# Tuning a minibinder against a Methanolobus nuclease domain

The starting design is a 79-residue minibinder that sits against a Methanolobus protein containing a Phage-Barnase-EndoU-ColicinE5/D-RelE like nuclease 3 domain. Every structure and outcome here is a computational prediction, with no laboratory measurement behind it.

Target sequence: MKDMDIYTFGKILSEIKIDDIEESDHFIDRDRVRLRMGIENLYVFINRNTPVAILKQSTGKFKVMYEYSKEYDLSIVFSVKQRNPLKLILVTCFKEYSKERIR

Starting design: QPPGYTYVHARNAGPDRLRLAFYRSNGESAWIRTYEVPREFVDPSFLALVAEAERLGAAGDYERARRVADELEARIRAQ

Predicted structure:
């Protein structure tokens, strides 16, 4: 598999199951503690919310931005490990000011 | 923002409500606007336009896909 376009990634994300997601060492070691959110919490959040933006950072790597509050977005970075069966690596997750979004 | 992929995705938002997400992408970024509408607002005429927008986007006719999506959003705002 060479590359995944942003449209295909968006559809994959809309149908994601918790078993399709694998936590990275970075997420386990840092983000879970800092945010007090594990994979189960994030999956519920993803399932209940629609992104405001998706940015392709590199081949198979996508930043997904969700409105978290009036002031902050929650950004989740996924890396596509494989497609059949689907596995996404949850690379990192963090809050950032929503005013930094362009459109 | 240059035109690109456009599609519309519907999800349940409550017993009688749907959440409609309008994805607009230039291939490197996608921006999504969402609306909540009564379920009955999404009638067969609306669904036909959703399908048309998706077909046009898949065929690479991004300009026409955008126009159909704009029409759908206009219908929501006129409500």
């Amino acid at each position: 598999m060479k590359d995944m376009d942003i449209y295909t990634f968006g559809k994959i994300l809309s149908e994601i199951k918790i078993d399709d997601i694998e936590e990275s060492d970075h997420f386990i070691d840092r983000d879970r503690v800092r945010l007090r959110m594990g994979i189960e919490n994030l999956y519920v959040f993803i399932n209940r919310n629609t992104p405001v933006a998706i940015l392709k950072q590199s081949t198979g790597k996508f930043k997904v931005m969700y409105e978290y509050s009036k002031e902050y977005d929650l950004s989740i970075v996924f890396s596509v490990k494989q497609r059949n069966p689907l596995k996404l690596i949850l690379v990192t997750c963090f809050k950032e000011y929503s005013k930094e979004r362009i459109r | 923002q240059p035109p690109g992929y456009t599609y519309v995705h519907a999800r349940n938002a409550g017993p009688d409500r749907l959440r409609l997400a309008f994805y607009r992408s230039n291939g490197e970024s996608a921006w999504i606007r969402t609306y909540e509408v009564p379920r009955e607002f999404v009638d067969p005429s609306f669904l036909a336009l959703v399908a048309e927008a998706e077909r046009l986007g898949a065929a690479g006719d991004y300009e026409r896909a955008r126009r159909v999506a704009d029409e759908l959003e206009a219908r929501i705002r006129a409500q």

Residues belong to the binder unless marked as the target's. Strand 3 and the preceding loop run along a target strand, with Glu28, Ala30 and Ile32 forming backbone hydrogen bonds to target Lys56, Ile54 and Val52, respectively. Tyr5, Tyr7 and Glu54 meet a target helix, while Arg11 reaches the backbone of target Asn47 and Asn49. Each candidate is built from, and compared with, the incumbent, the best design so far.

## The paired strand and its surroundings

The first candidate combines Arg19 to Ser, Ser25 to Thr, Glu28 to Phe and Ala30 to Leu, and its predicted affinity is lower. No reliable complex emerges. Positions 28 and 30 bond through their backbones, so bulkier side chains may disturb the pairing, though no single mutation can be blamed.

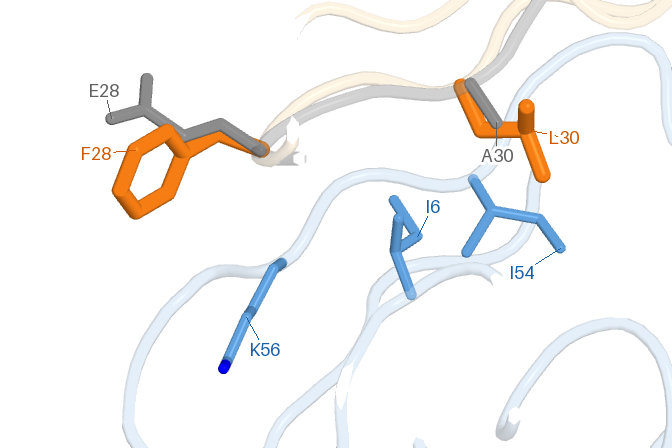
Ala30 to Leu and Glu28 to Phe beside target Ile6, Ile54 and Lys56, with old side chains gray, new ones orange and target residues blue. Here and below, any dashes link polar atoms that lie close in one sampled model; a bond that most other predictions lack is treated as absent in the text.

Engineered into the incumbent, Gln1 to Met, Tyr5 to Phe, Ser25 to Arg and Ile32 to His loosen predicted binding. The docking becomes uncertain. Ile32 lies against target Pro51, Val52 and Ala53, a nonpolar patch that may suit histidine poorly.

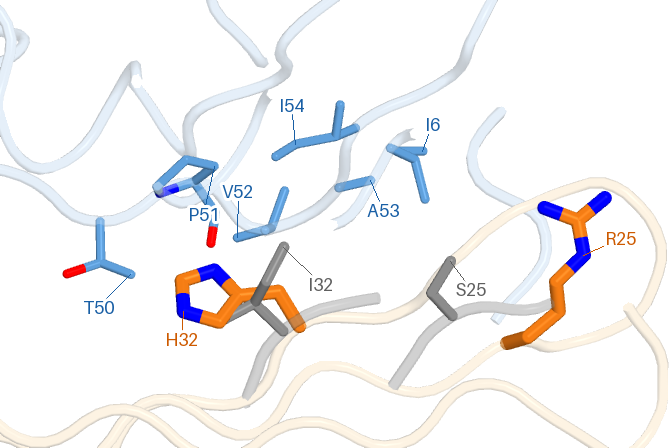
Ile32 to His and Ser25 to Arg, overlaid on the incumbent's pose near target Ile6 and Thr50 through Ile54.

Val50 to Leu brings essentially no change in predicted binding. Neither side chain at this helix 1 position keeps contact with the target, and the incumbent stays.

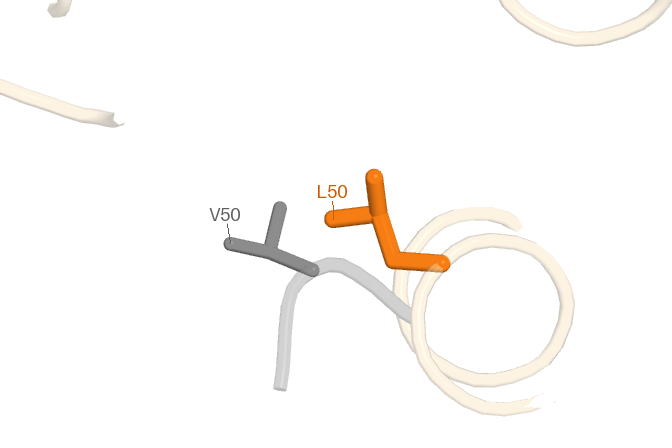
Val50 to Leu, with no target residue near enough to draw.

In this binder, Arg19 to Lys, Ala21 to Leu, Tyr23 to Arg and Glu28 to Tyr together reduce predicted binding, leaving the pose unresolved. The first three positions, on strand 2, only graze the target. Extra bulk at 21 or a charge near target Pro51 and Ile54 could be responsible.

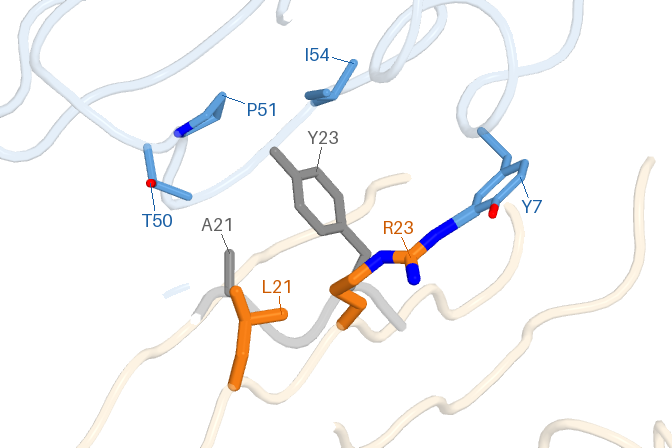
Tyr23 to Arg and Ala21 to Leu near target Tyr7, Thr50, Pro51 and Ile54.

The Ala30 to Trp candidate has lower predicted affinity and no dependable placement. This lone mutation suggests that a large ring cannot fit where the backbone bonds to target Ile54, consistent with the earlier leucine result.

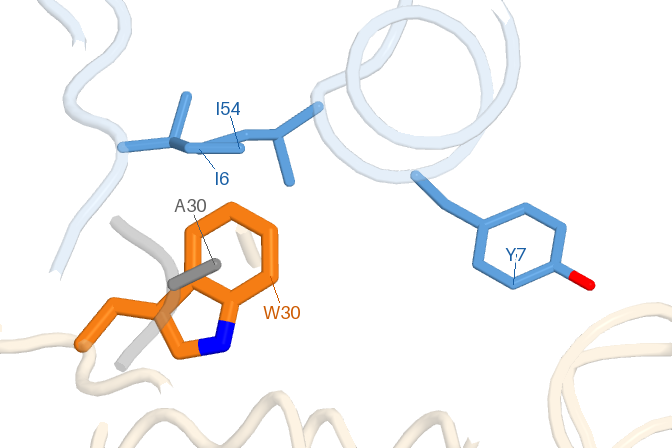
Ala30 to Trp, overlaid on the incumbent's pose beside target Ile6, Tyr7 and Ile54.

Introducing Tyr5 to Arg, Arg11 to Ser, Ser25 to Tyr and Ile32 to Thr weakens predicted binding, with no clear docking. Serine is probably too short for Arg11's hydrogen bonds, and positions 5 and 32 both become more polar where they pack against the target. These effects cannot be separated.

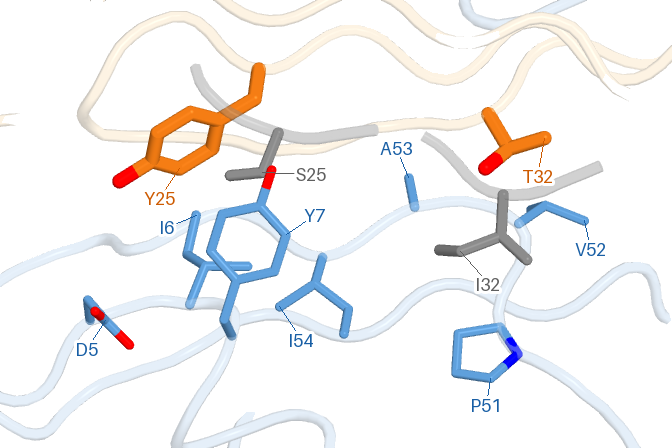
Ile32 to Thr and Ser25 to Tyr near target Asp5 through Tyr7 and Pro51 through Ile54.

## The sheet face and its rim

Tyr7 to Phe, His9 to Leu, Ile32 to Val and Arg66 to Ser give a much better predicted binder, which becomes the incumbent. Phe7 keeps the contact with target Tyr7 and adds target Ile6. Where His9 only brushed target Ser14, Leu9 rests against target Lys11, whose long hydrocarbon stem can accept a nonpolar partner. Val32 gives up target Ala53 but keeps the other packing and the backbone bond, while position 66 remains out of contact.

Elsewhere, Arg19 now bonds to the backbone of target Arg48, Tyr23 meets target Ile54, and Tyr62 hydrogen-bonds to target Asp5. A more hydrophobic strand 1 plausibly improves the fit, but the credit belongs to the set.

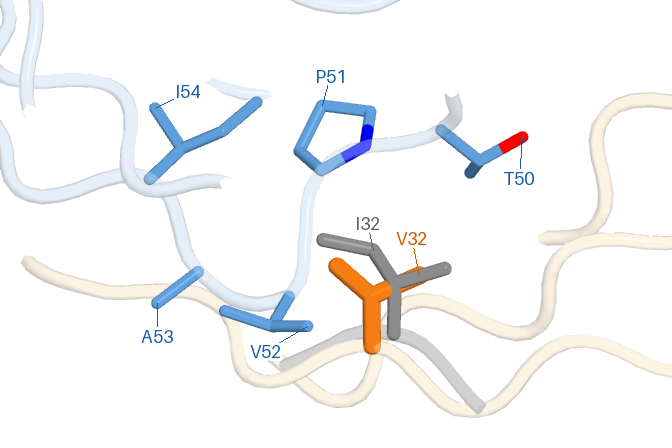
Ile32 to Val beside target Thr50 through Ile54.

Ala21 to Asn sharply reduces predicted binding and leaves the complex ill defined. Alanine makes only glancing contact with target Thr50, so the contacts explain little. With leucine also appearing in a weaker candidate, limited room is a reasonable guess.

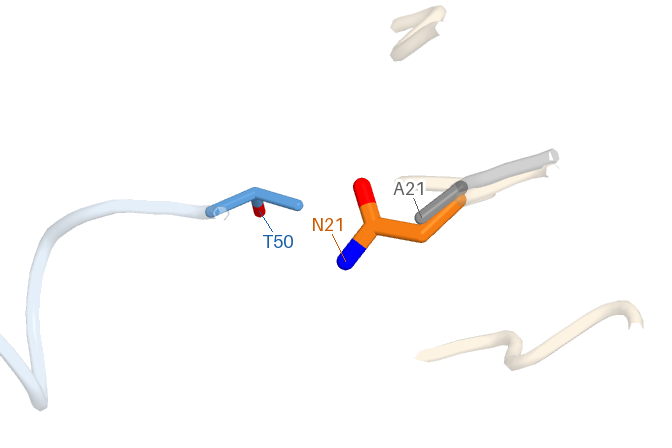
Ala21 to Asn, overlaid on the incumbent's pose next to target Thr50.

The candidate with Leu9 to Ala, Glu28 to Asp, Ala30 to Arg and Glu54 to Asp has far lower predicted affinity and no trustworthy pose. It trims the leucine that meets target Lys11 and again enlarges Ala30, which now nestles against target Ile6. Either could be costly.

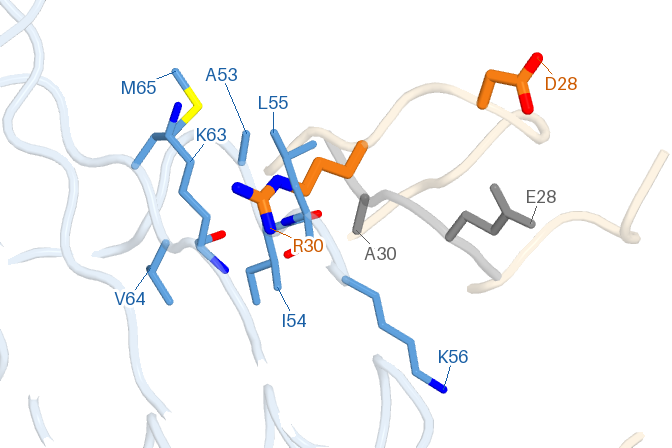
Ala30 to Arg and Glu28 to Asp, overlaid on the incumbent's pose near target Ala53 through Lys56 and Lys63 through Met65.

Built into the incumbent, Gly27 to Ser and Glu54 to Val greatly loosen predicted binding. Both original residues only skim the target here, and the candidate's placement is uncertain. The loop may need glycine's flexibility, or valine may sit poorly in helix 1.

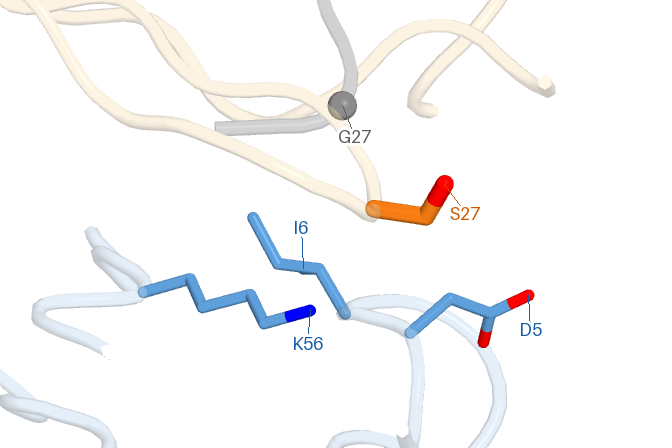
Gly27 to Ser near target Asp5, Ile6 and Lys56.

## Helix 2 and the polar contacts

Ala65 to Leu yields a much better predicted binder and becomes the incumbent. Alanine on helix 2 makes no lasting target contact, whereas the longer leucine reaches the ring of target Tyr7, probably filling a nonpolar gap. Tyr62 also settles against target Asp5, and Glu54 regains the salt bridge to target Lys11 seen in the starting design.

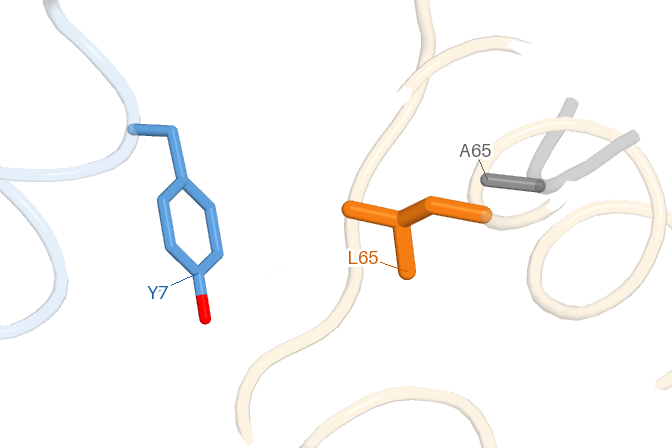
Ala65 to Leu beside target Tyr7.

In this binder, Arg11 to Met strongly reduces predicted binding, and no convincing pose remains. Arginine hydrogen-bonds to target Asn47, including its backbone. Methionine is long but cannot donate such bonds from its side chain, so it likely shares serine's shortcoming.

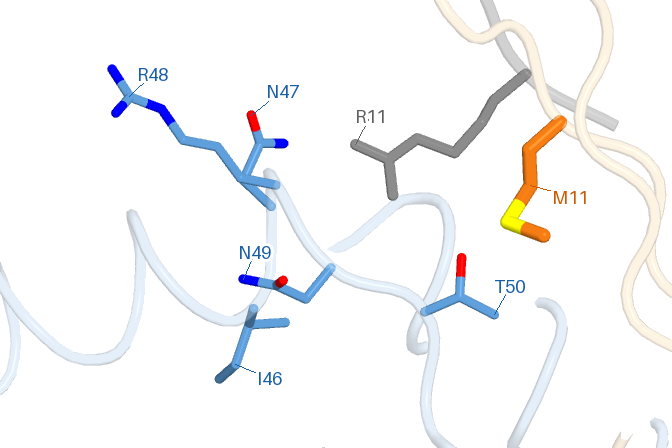
Arg11 to Met near target Ile46 through Thr50.

Combining Leu9 to Arg, Arg19 to Asn, Val32 to His and Tyr62 to Phe gives far lower predicted affinity and an unsettled complex. Positive charge arrives beside target Lys11, and histidine again faces target Pro51 and Val52. The side chains that bond to target Arg48 and Asp5 also change, so any of these could contribute.

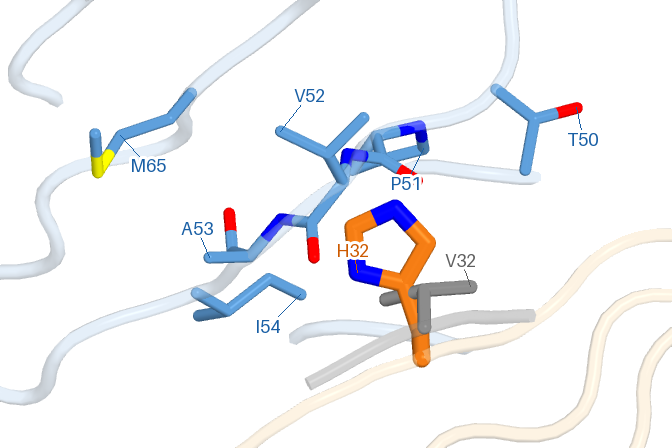
Val32 to His, overlaid on the incumbent's pose near target Thr50 through Ile54 and Met65.

## Around target Ile6 and Tyr7

Added to the incumbent, Ser25 to Ala and Val50 to Leu tighten predicted binding, and both are carried forward. Ala25, like serine, only grazes target Ile6, and Leu50 stays off the interface, but Tyr5 now lies against target Tyr7 and hydrogen-bonds to its backbone. Leu50 alone was neutral in an earlier background, which points tentatively to Ala25. A small nonpolar residue may suit this spot, where threonine, arginine and tyrosine all appeared in weaker candidates.

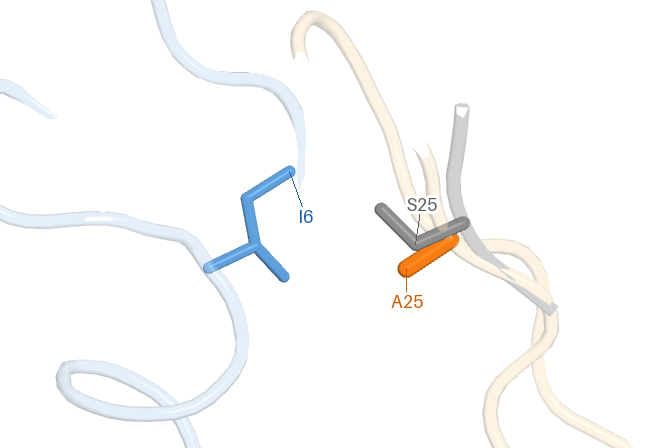
Ser25 to Ala beside target Ile6.

Ala58 to Glu makes no real difference to predicted binding and is not kept. Alanine brushes target Tyr7, and glutamate also approaches target Lys11 without forming a salt bridge. Arg11 gains a bond to the backbone of target Asn49, with no evident net benefit.

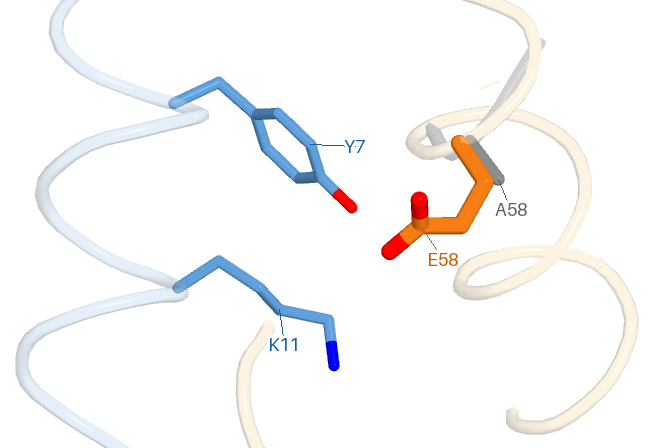
Ala58 to Glu near target Tyr7 and Lys11.

Together, Tyr5 to Phe and Ser29 to Asp reduce predicted binding sharply, leaving the docking in doubt. Phenylalanine lacks the hydroxyl that presumably bonds to the backbone of target Tyr7. Aspartate puts a charge where serine skims target Ile6, Ile54 and Leu55. Either may be at fault.

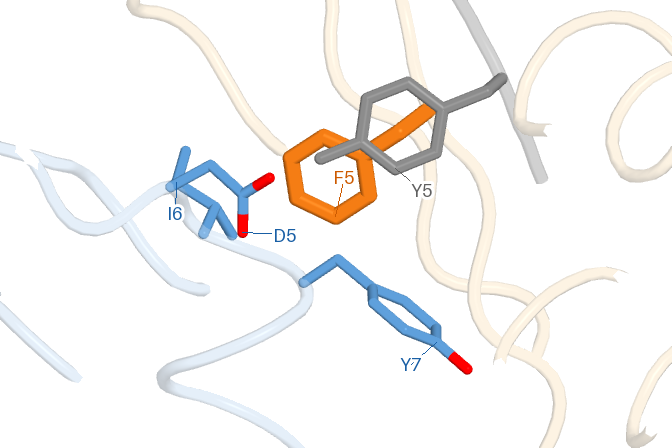
Tyr5 to Phe beside target Asp5, Ile6 and Tyr7.

The Gly57 to Asp candidate has far lower predicted affinity and cannot be placed reliably. Glycine on helix 1 lies just within reach of target Tyr7, so a charged side chain probably crowds that ring.

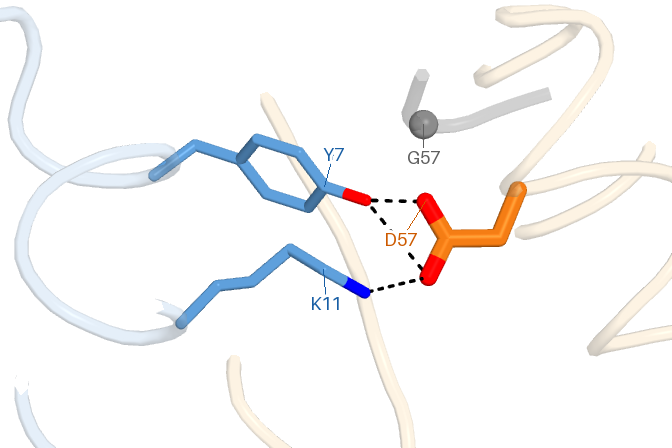
Gly57 to Asp near target Tyr7 and Lys11.

## What this target wants

The best design carries Tyr7 to Phe, His9 to Leu, Ser25 to Ala, Ile32 to Val, Val50 to Leu, Ala65 to Leu and Arg66 to Ser. It is predicted to bind far better than the start, through a confidently modelled interface.

Final design: QPPGYTFVLARNAGPDRLRLAFYRANGESAWVRTYEVPREFVDPSFLALLAEAERLGAAGDYERLSRVADELEARIRAQ

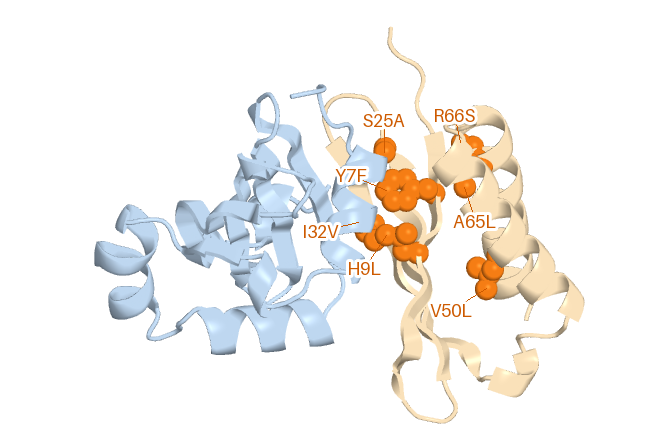
The final complex, with the target pale blue, the binder pale orange and side chains that differ from the start as orange spheres.

The predictions favor preserving the backbone pairing at binder positions 28, 30 and 32, with small Ala30 and nonpolar Val32, supported by packing from Tyr23, Trp31 and Thr34. They also favor surrounding target Tyr7 with the aromatic and aliphatic side chains of Tyr5, Phe7, Tyr62 and Leu65, while Leu9 and Glu54 offer target Lys11 a nonpolar surface and an opposite charge. Hydrogen-bond donors suit Arg11 and Arg19, facing target Asn47 and Arg48, and hydroxyls appear useful at Tyr5 and Tyr62.

Single mutations give the clearest support for keeping Leu65 and Arg11 and for avoiding larger residues at Ala21, Ala30 and Gly57. Combined mutations argue more tentatively against bulk at position 25, polar side chains at 32 and positive charge at 9.